# Reshaping a minibinder against a Clostridiaceae thioredoxin

The target was a thioredoxin from Clostridiaceae, one of a family of small proteins that reduce disulfide bonds. The site was a mostly helical surface where hydrophobic side chains lay among charged and polar ones, next to a loop and a strand.

Target sequence: MIPNIYDTDFMKEVLNEEKLVLVDFSAIWCGPCKMVAPILEEIAYENDNVKIVKMDVDVSPFISRKYRINSIPNIKFFKNGRVVDEIIGFVPKRQIEEVINRNLEQYIDEEF

Starting minibinder, 88 residues: SQEELLERLENYLDKLEVAVMMYIQAKKRGNKELAKEFMKYIEKYKDKIMKIFELLEEGEMTEEEEEEEEELEENFKELLRKLERALQ

Here is the predicted structure of the unmutated complex.
């Protein structure tokens, strides 16, 4: 359901996406990341106003380093190419939804 | 406003950095199609950045905004130097 993307996909899938994008930074060895994954699948199914993608920090090290991912799970929230919010560690679905909702308010196009 | 222009400038510089680094990676791996794609992004974002610098020069900035612009301009020049080395 939620696609894995790589460093070379980031421009198209995240930075140039008009929707709010949640990027789930994870790794295959990360136990808590596995607990977050099904929550994000539920949100993606229920909410058409967000785009959710996964990035493996071991496979896509450039983006992970650029955005200073120092611990996982880490969910970065992107709007119009900018990080607008972040969740570090496991949190319940309700908290993720609250962060989503406060960042869906803005529809202003900032490009020239 | 100058504040909005500086925010957009920083955003385009982030996009330019991703495009430059992905171009360099694609060239090292011999992926001509991907390198061509990222060069298109590089050219687009260079144009956007240059226009924002022009707009910033037309208005008045605080001392703090001028310092930020100088930092962003140096970041831009560094990215162009990386690209130039990769084109050799």
């Amino acid at each position: 359901m939620i696609p894995n993307i790589y460093d070379t996909d980031f421009m198209k899938e995240v930075l140039n996406e008009e929707k709010l994008v949640l990027v789930d930074f994870s790794a295959i060895w990360c136990g808590p990341c596995k607990m977050v994954a099904p929550i994000l699948e539920e949100i993606a199914y229920e909410n058409d106003n967000v785009k959710i993608v996964k990035m493996d920090v071991d496979v896509s090290p450039f983006i992970s380093r650029k955005y200073r991912i120092n611990s996982i799970p880490n969910i970065k929230f992107f709007k119009n190419g900018r990080v607008v919010d972040e969740i570090i560690g496991f949190v319940p679905k309700r908290q993720i939804e609250e962060v989503i909702n406060r960042n869906l308010e803005q529809y202003i196009d900032e490009e020239f | 406003s100058q504040e909005e222009l500086l925010e957009r400038l920083e955003n385009y510089l982030d996009k330019l950095e991703v495009a430059v680094m992905m171009y360099i990676q694609a060239k090292k791996r011999g992926n001509k199609e991907l390198a061509k794609e990222f060069m298109k992004y590089i050219e687009k974002y260079k144009d956007k950045i240059m226009k924002i610098f022009e707009l910033l020069e037309e208005g008045e900035m605080t001392e703090e905004e001028e310092e930020e612009e100088e930092e962003l301009e140096e970041n831009f020049k560094e990215l162009l130097r990386k690209l130039e080395r990769a084109l050799q």

The binder's first helix lay across the target's Met11, Leu15, Phe62 and Ile63 and formed salt bridges with its Lys66 and Arg82. The second helix reached the target's Thr8, Met11 and Asn16.

Each design made one or more swaps in the template, meaning the best design so far. All structures and outcomes here were computed predictions, and none was measured at the bench.

## E7V/E17Q/Y45Q

In the starting binder, Glu7 and Glu17 paired with the target's Arg82 and Lys66, while Tyr45 touched the target's Met11 and hydrogen-bonded to its Asn16. With all three swapped, predicted affinity fell sharply. No reliable pose emerged. Losing two salt bridges and an aromatic contact may have been too much, though no single swap could be blamed.

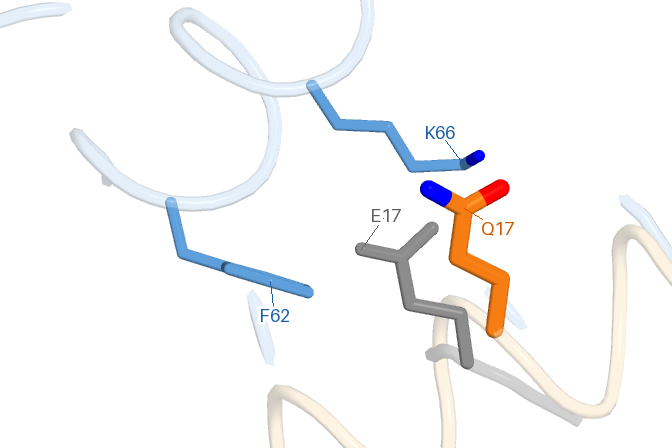
E17Q beside the target's Phe62 and Lys66, with the old side chain in gray, the new one in orange and target residues in blue. These views use one predicted model apiece and draw its polar contacts as dashes; a bond that most other predictions lack is treated as absent in the text.

## E7Q/M22Y/Y45Q

Glutamine replaced both Glu7, the partner of the target's Arg82, and Tyr45, which met its Met11 and Asn16. Tyrosine replaced Met22, which rested against the target's Asp7, Thr8 and Phe62. The design ranked far worse and could not be placed with confidence. Lost contacts and crowding at position 22 were both plausible causes.

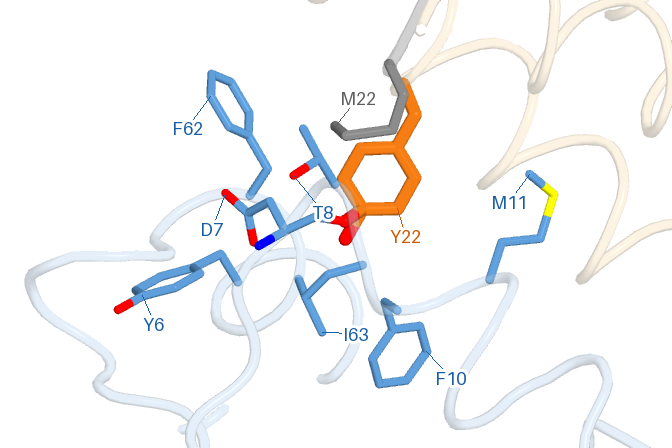
M22Y among the target's Asp7, Thr8, Phe62 and their neighbors.

## N11H

The binder's Asn11 hydrogen-bonded to the backbone of the target's Asn80 and leaned on its Arg82. Histidine was predicted to weaken binding. It kept the Arg82 contact and hydrogen-bonded there instead, suggesting that the backbone bond was the more valuable one.

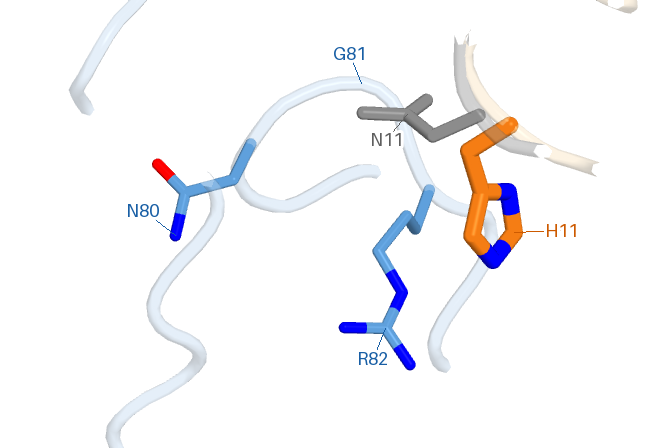
N11H beside the target's Asn80, Gly81 and Arg82.

## E7W/V18Y/L34N

The binder's Val18 sat centrally, among the target's Met11, Leu15, Ile63 and Lys66. It was swapped along with Glu7, which paired with the target's Arg82, and Leu34, which touched its Thr8. Predicted affinity dropped steeply, and the pose became uncertain. Tyrosine was probably too large for valine's space, although the other swaps may have contributed.

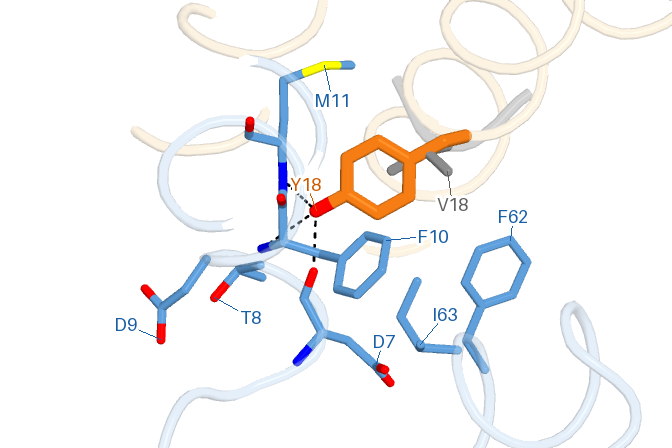
V18Y near the target's Phe10, Met11, Phe62 and Ile63.

## A19V

Ala19, on the binder's first helix, only grazed the target's Met11. The valine version was expected to be a much weaker binder. There was no dependable pose to explain why, but a branched side chain may not fit so close to the interface.

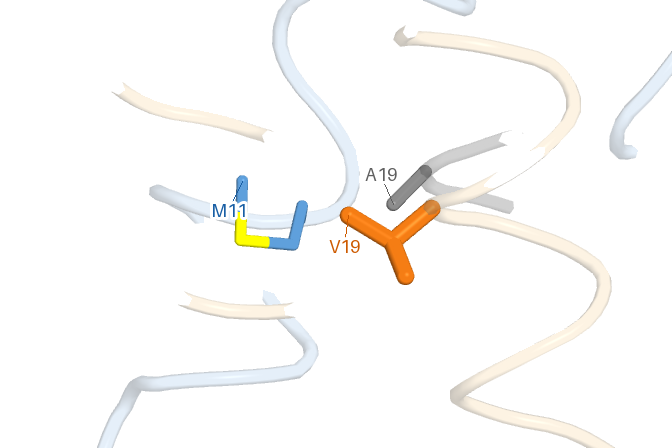
A19V next to the target's Met11.

## Y41T

From the second helix, the binder's Tyr41 lay against the target's Met11. Threonine ranked far worse, leaving the binding geometry unresolved. Aromatic rings make good partners for methionine, and the short threonine probably could not cover it.

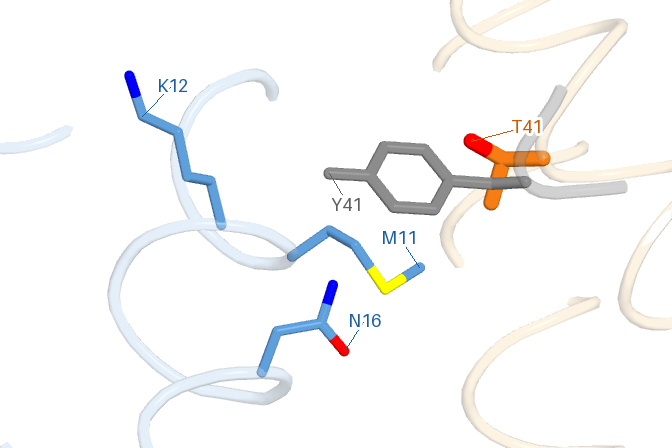
Y41T with the target's Met11, Lys12 and Asn16.

## K48F

Farther along that helix, Lys48 had no lasting contact with the target. Predicted affinity decreased with phenylalanine. The ring found no partner either, so the contacts did not explain the loss.

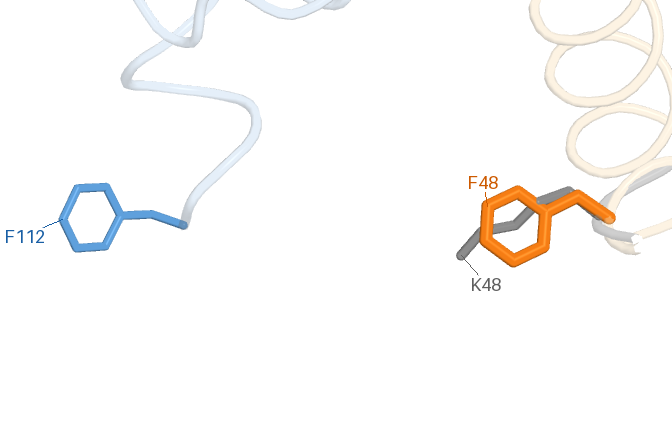
K48F and the target's Phe112.

## K15V/M21E/G59E

The binder's Lys15 touched the target's Met11 and Leu15, hydrogen-bonding to that leucine's backbone and to the target's Asn16. Met21 met the target's Phe62, while Gly59 sat in a binder loop without a partner. Swapping all three ranked worse.

Val15 kept the nonpolar contacts but lost the hydrogen bonds, and Glu21 set a charge against the target's Phe62. Either could have hurt. Glu59 made no contact, and the target's Met11 exchanged the binder's Tyr45 for Phe38 as a partner.

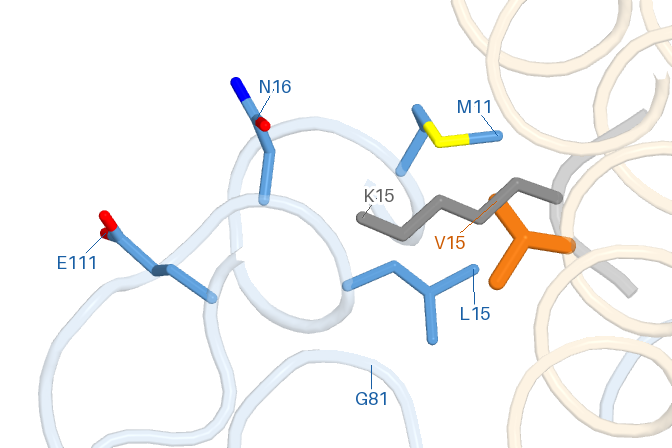
K15V near the target's Met11, Leu15 and Asn16.

## M22F

Here the binder's Met22, nestled against the target's Asp7, Thr8 and Phe62, was swapped alone. Phenylalanine was predicted to weaken binding greatly, and no trustworthy pose remained. Together with the earlier tyrosine, this suggested a space that accepts a flexible chain more readily than a rigid ring.

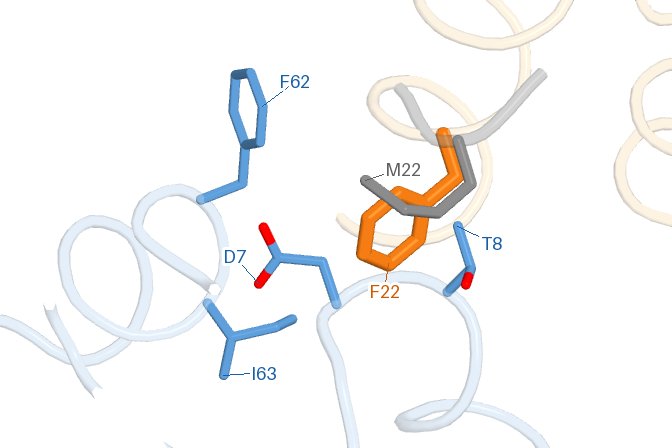
M22F among the target's Asp7, Thr8, Phe62 and Ile63.

## R8K/Y12F/L34K

The binder's Arg8 and Tyr12 made no consistent target contact, while Leu34 touched the target's Thr8. Predicted affinity was essentially unchanged, and the starting design remained the template. Lys8 and Phe12 stayed unengaged and Lys34 only brushed that threonine, so the leucine contact seemed dispensable.

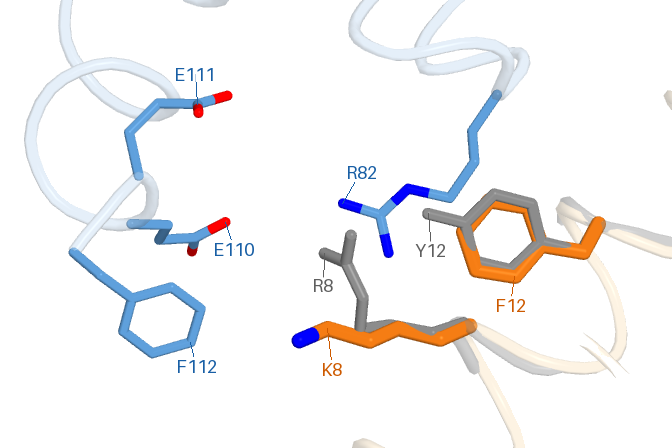
R8K and Y12F with the target's Arg82, Glu110, Glu111 and Phe112.

## L55F

Leu55, on the binder's second helix, lay outside the interface. Phenylalanine ranked about the same and was not kept. It also failed to engage the target, which probably explained the tie.

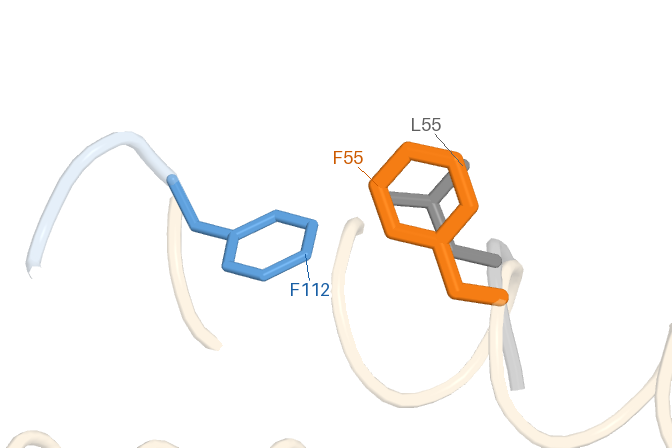
L55F and the target's Phe112.

## N11S/D14N/E17D

On the first helix, Asn11 bonded to the backbone of the target's Asn80, while Asp14 and Glu17 both formed salt bridges with its Lys66. With these swaps predicted affinity rose, and the design became the template.

Ser11 preserved the backbone bond, Asp17 kept its salt bridge, and Asn14 hydrogen-bonded to the backbone of the target's Gly81. The binder's Glu7 and Glu10 settled against the target's Arg82, with Glu10 adding a salt bridge, while Leu34 eased away from the target's Thr8. A closer fit along the loop and strand likely helped, though no swap was tested alone.

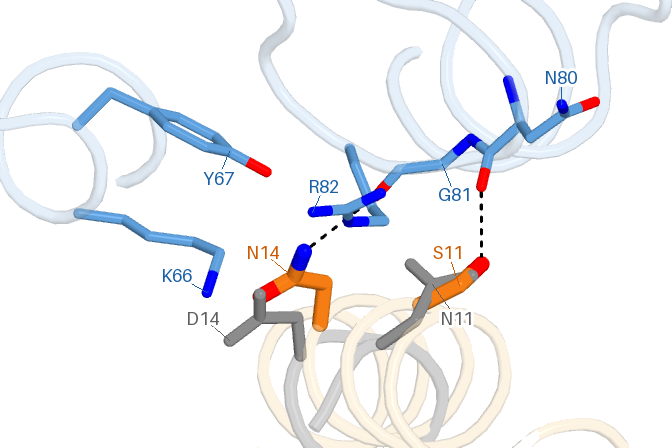
N11S and D14N facing the target's Lys66, Tyr67, Asn80, Gly81 and Arg82.

## K15G

In the new template, Lys15 stretched across the target's Met11 and Leu15 and hydrogen-bonded to its Asn16. Glycine ranked far worse. Those contacts all but vanished, and a new one between the binder's Arg8 and the target's Phe112 did not compensate. Glycine may also have loosened the helix.

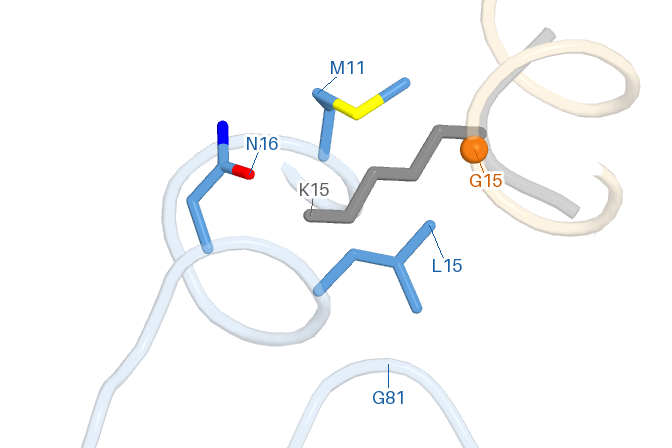
K15G with the target's Met11, Leu15, Asn16 and Gly81.

## N14W

The binder's Asn14 held the backbone of the target's Gly81. Swapping in tryptophan sharply decreased predicted affinity. The ring reached the target's Lys66 and Tyr67, but the backbone bond disappeared, Glu7 lost the target's Arg82, and Val18 lost the target's Ile63. The added bulk probably displaced the helix, even though Lys15 regained its bond to the target's Leu15 backbone.

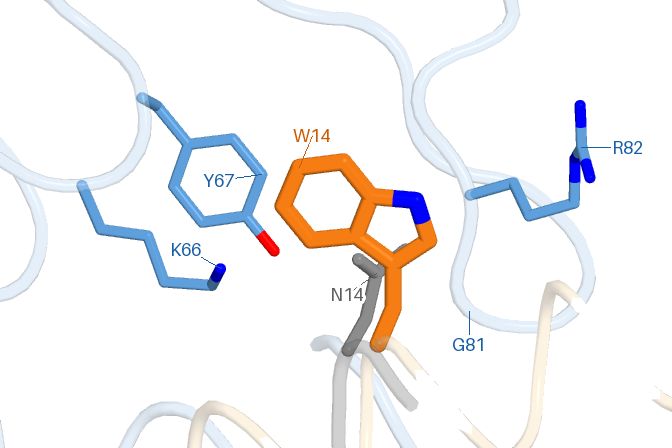
N14W among the target's Lys66, Tyr67, Gly81 and Arg82.

## N14Q/L34F/Y45H

Before these swaps, Asn14 bonded to the target's Gly81, Leu34 skimmed its Thr8, and Tyr45 engaged its Met11 and Asn16. The result was expected to be a far weaker binder. Gln14 bonded to the target's Lys66 instead, and Phe34 rested on its Thr8. His45 scarcely reached the tyrosine's partners, and Glu7 lay less closely against the target's Arg82. The lost hydrogen bonds plausibly outweighed the gains.

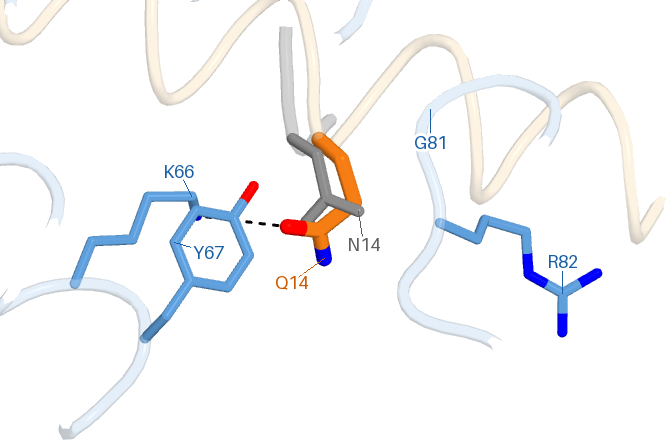
N14Q beside the target's Lys66, Tyr67, Gly81 and Arg82.

## T62G

The binder's Thr62 sat in a loop away from the target. Predicted affinity held steady with glycine, and the template stayed as it was. The new residue made no contact either, so the interface was presumably undisturbed.

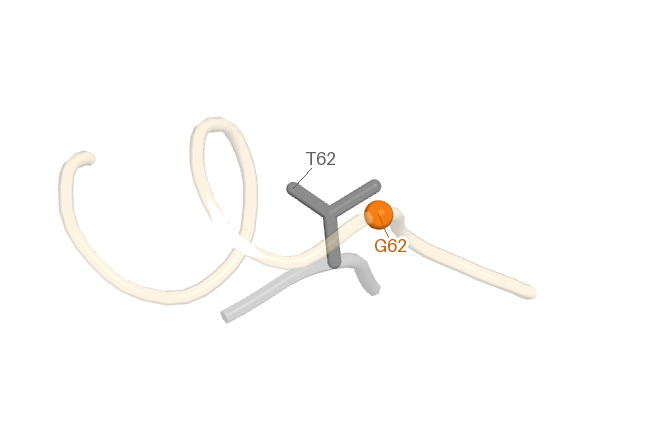
T62G, with no target residue near enough to show.

## S11N/N14D/R29Q

Ser11 and Asn14, both bonded to the target's loop backbone, reverted to their starting identities, and the binder's unengaged Arg29 became glutamine. This design ranked far worse. Asn11 kept its bond, but Asp14 left the target's Gly81 for its Lys66. Glu10 lost the target's Arg82, while Leu34 returned to its Thr8.

This pointed to positions 11 and 14 as the likely source of the earlier gain. Gln29 made no contact, but an effect from it could not be excluded.

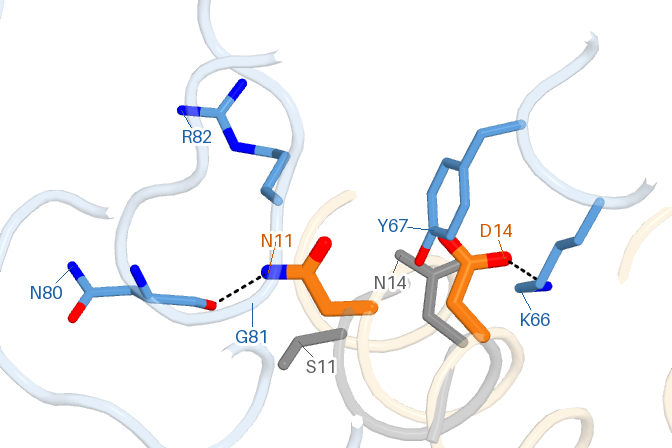
S11N and N14D with the target's Lys66, Tyr67, Asn80, Gly81 and Arg82.

## M21I

The template's Met21 touched the target's Phe62 and Lys66. Isoleucine was predicted to strengthen binding and was carried into a new template. It contacted only the phenylalanine, so extra contacts were not the explanation. A compact, less flexible hydrophobic side chain may simply have sat better against the ring.

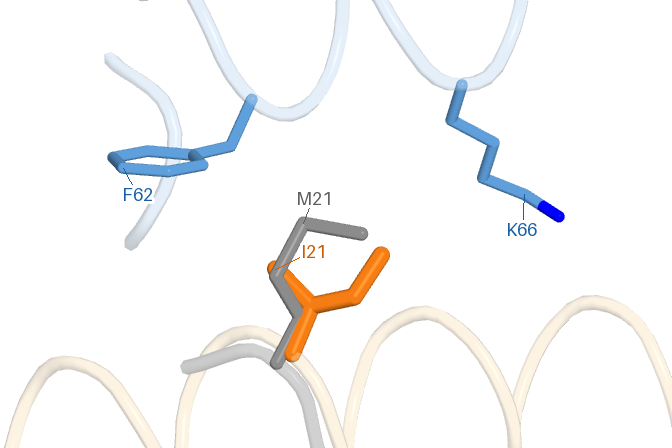
M21I beside the target's Phe62 and Lys66.

## L5P/D17L/R29M

On the first helix, Leu5 had no target partner, Asp17 formed a salt bridge with the target's Lys66, and Arg29 lightly touched its Phe62. Predicted affinity fell a long way. Leu17 still met the lysine but could not pair with its charge, Pro5 and Met29 made no contact, and Leu34 regained the target's Thr8. The lost salt bridge and proline's tendency to break helices were both reasonable suspects.

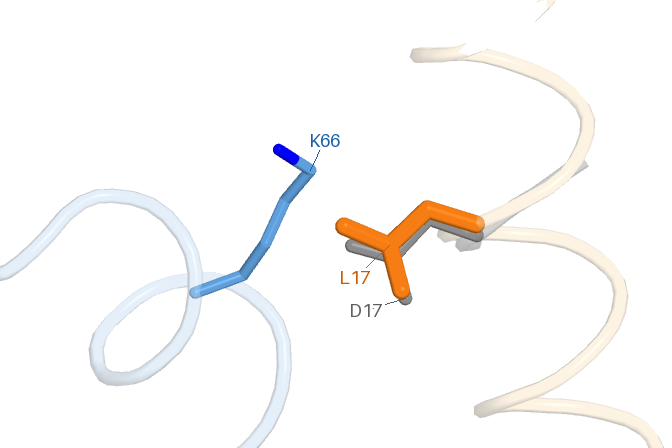
D17L next to the target's Lys66.

## The best design: N11S/D14N/E17D/M21I

The best design combined N11S/D14N/E17D with M21I. It ranked far better than the start, and its interface was predicted with confidence.

Final sequence: SQEELLERLESYLNKLDVAVIMYIQAKKRGNKELAKEFMKYIEKYKDKIMKIFELLEEGEMTEEEEEEEEELEENFKELLRKLERALQ

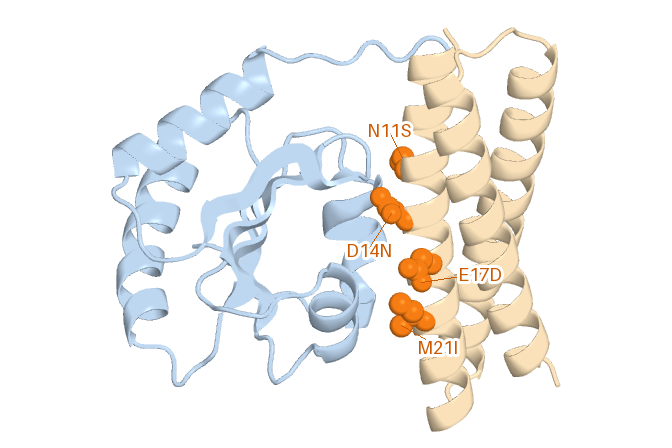
The final complex, with the target in pale blue, the binder in pale orange and side chains that differ from the start as orange spheres.

## What this target wants from a binder

The predictions favored a hydrophobic center without bulky rings on the first helix: Val18 among the target's Met11, Leu15 and Ile63, with Ile21 and a flexible Met22 against its Phe62, and a small Ala19 alongside. Aromatic residues suited the second helix, where Tyr41 and Tyr45 covered the target's Met11, although Tyr45 was only ever swapped in combination. The binder's Lys15 supplied both a long nonpolar stem and a polar tip for the target's Asn16.

Around that center, the predictions favored short polar side chains, Ser11 and Asn14, for the backbone of the target's Asn80 and Gly81. They also favored acids facing the positive charges: Glu7 and Glu10 for the target's Arg82, and Asp17 for its Lys66.

The single swaps argued against extra bulk at binder positions 11, 14, 19 and 22, against shortening Lys15 or Tyr41, and against phenylalanine at 48. The combined swaps cautioned, less firmly, against a ring at 18, a charge at 21, proline in the first helix and removing the acids at 7 and 17. Swaps away from the interface brought no predicted gain.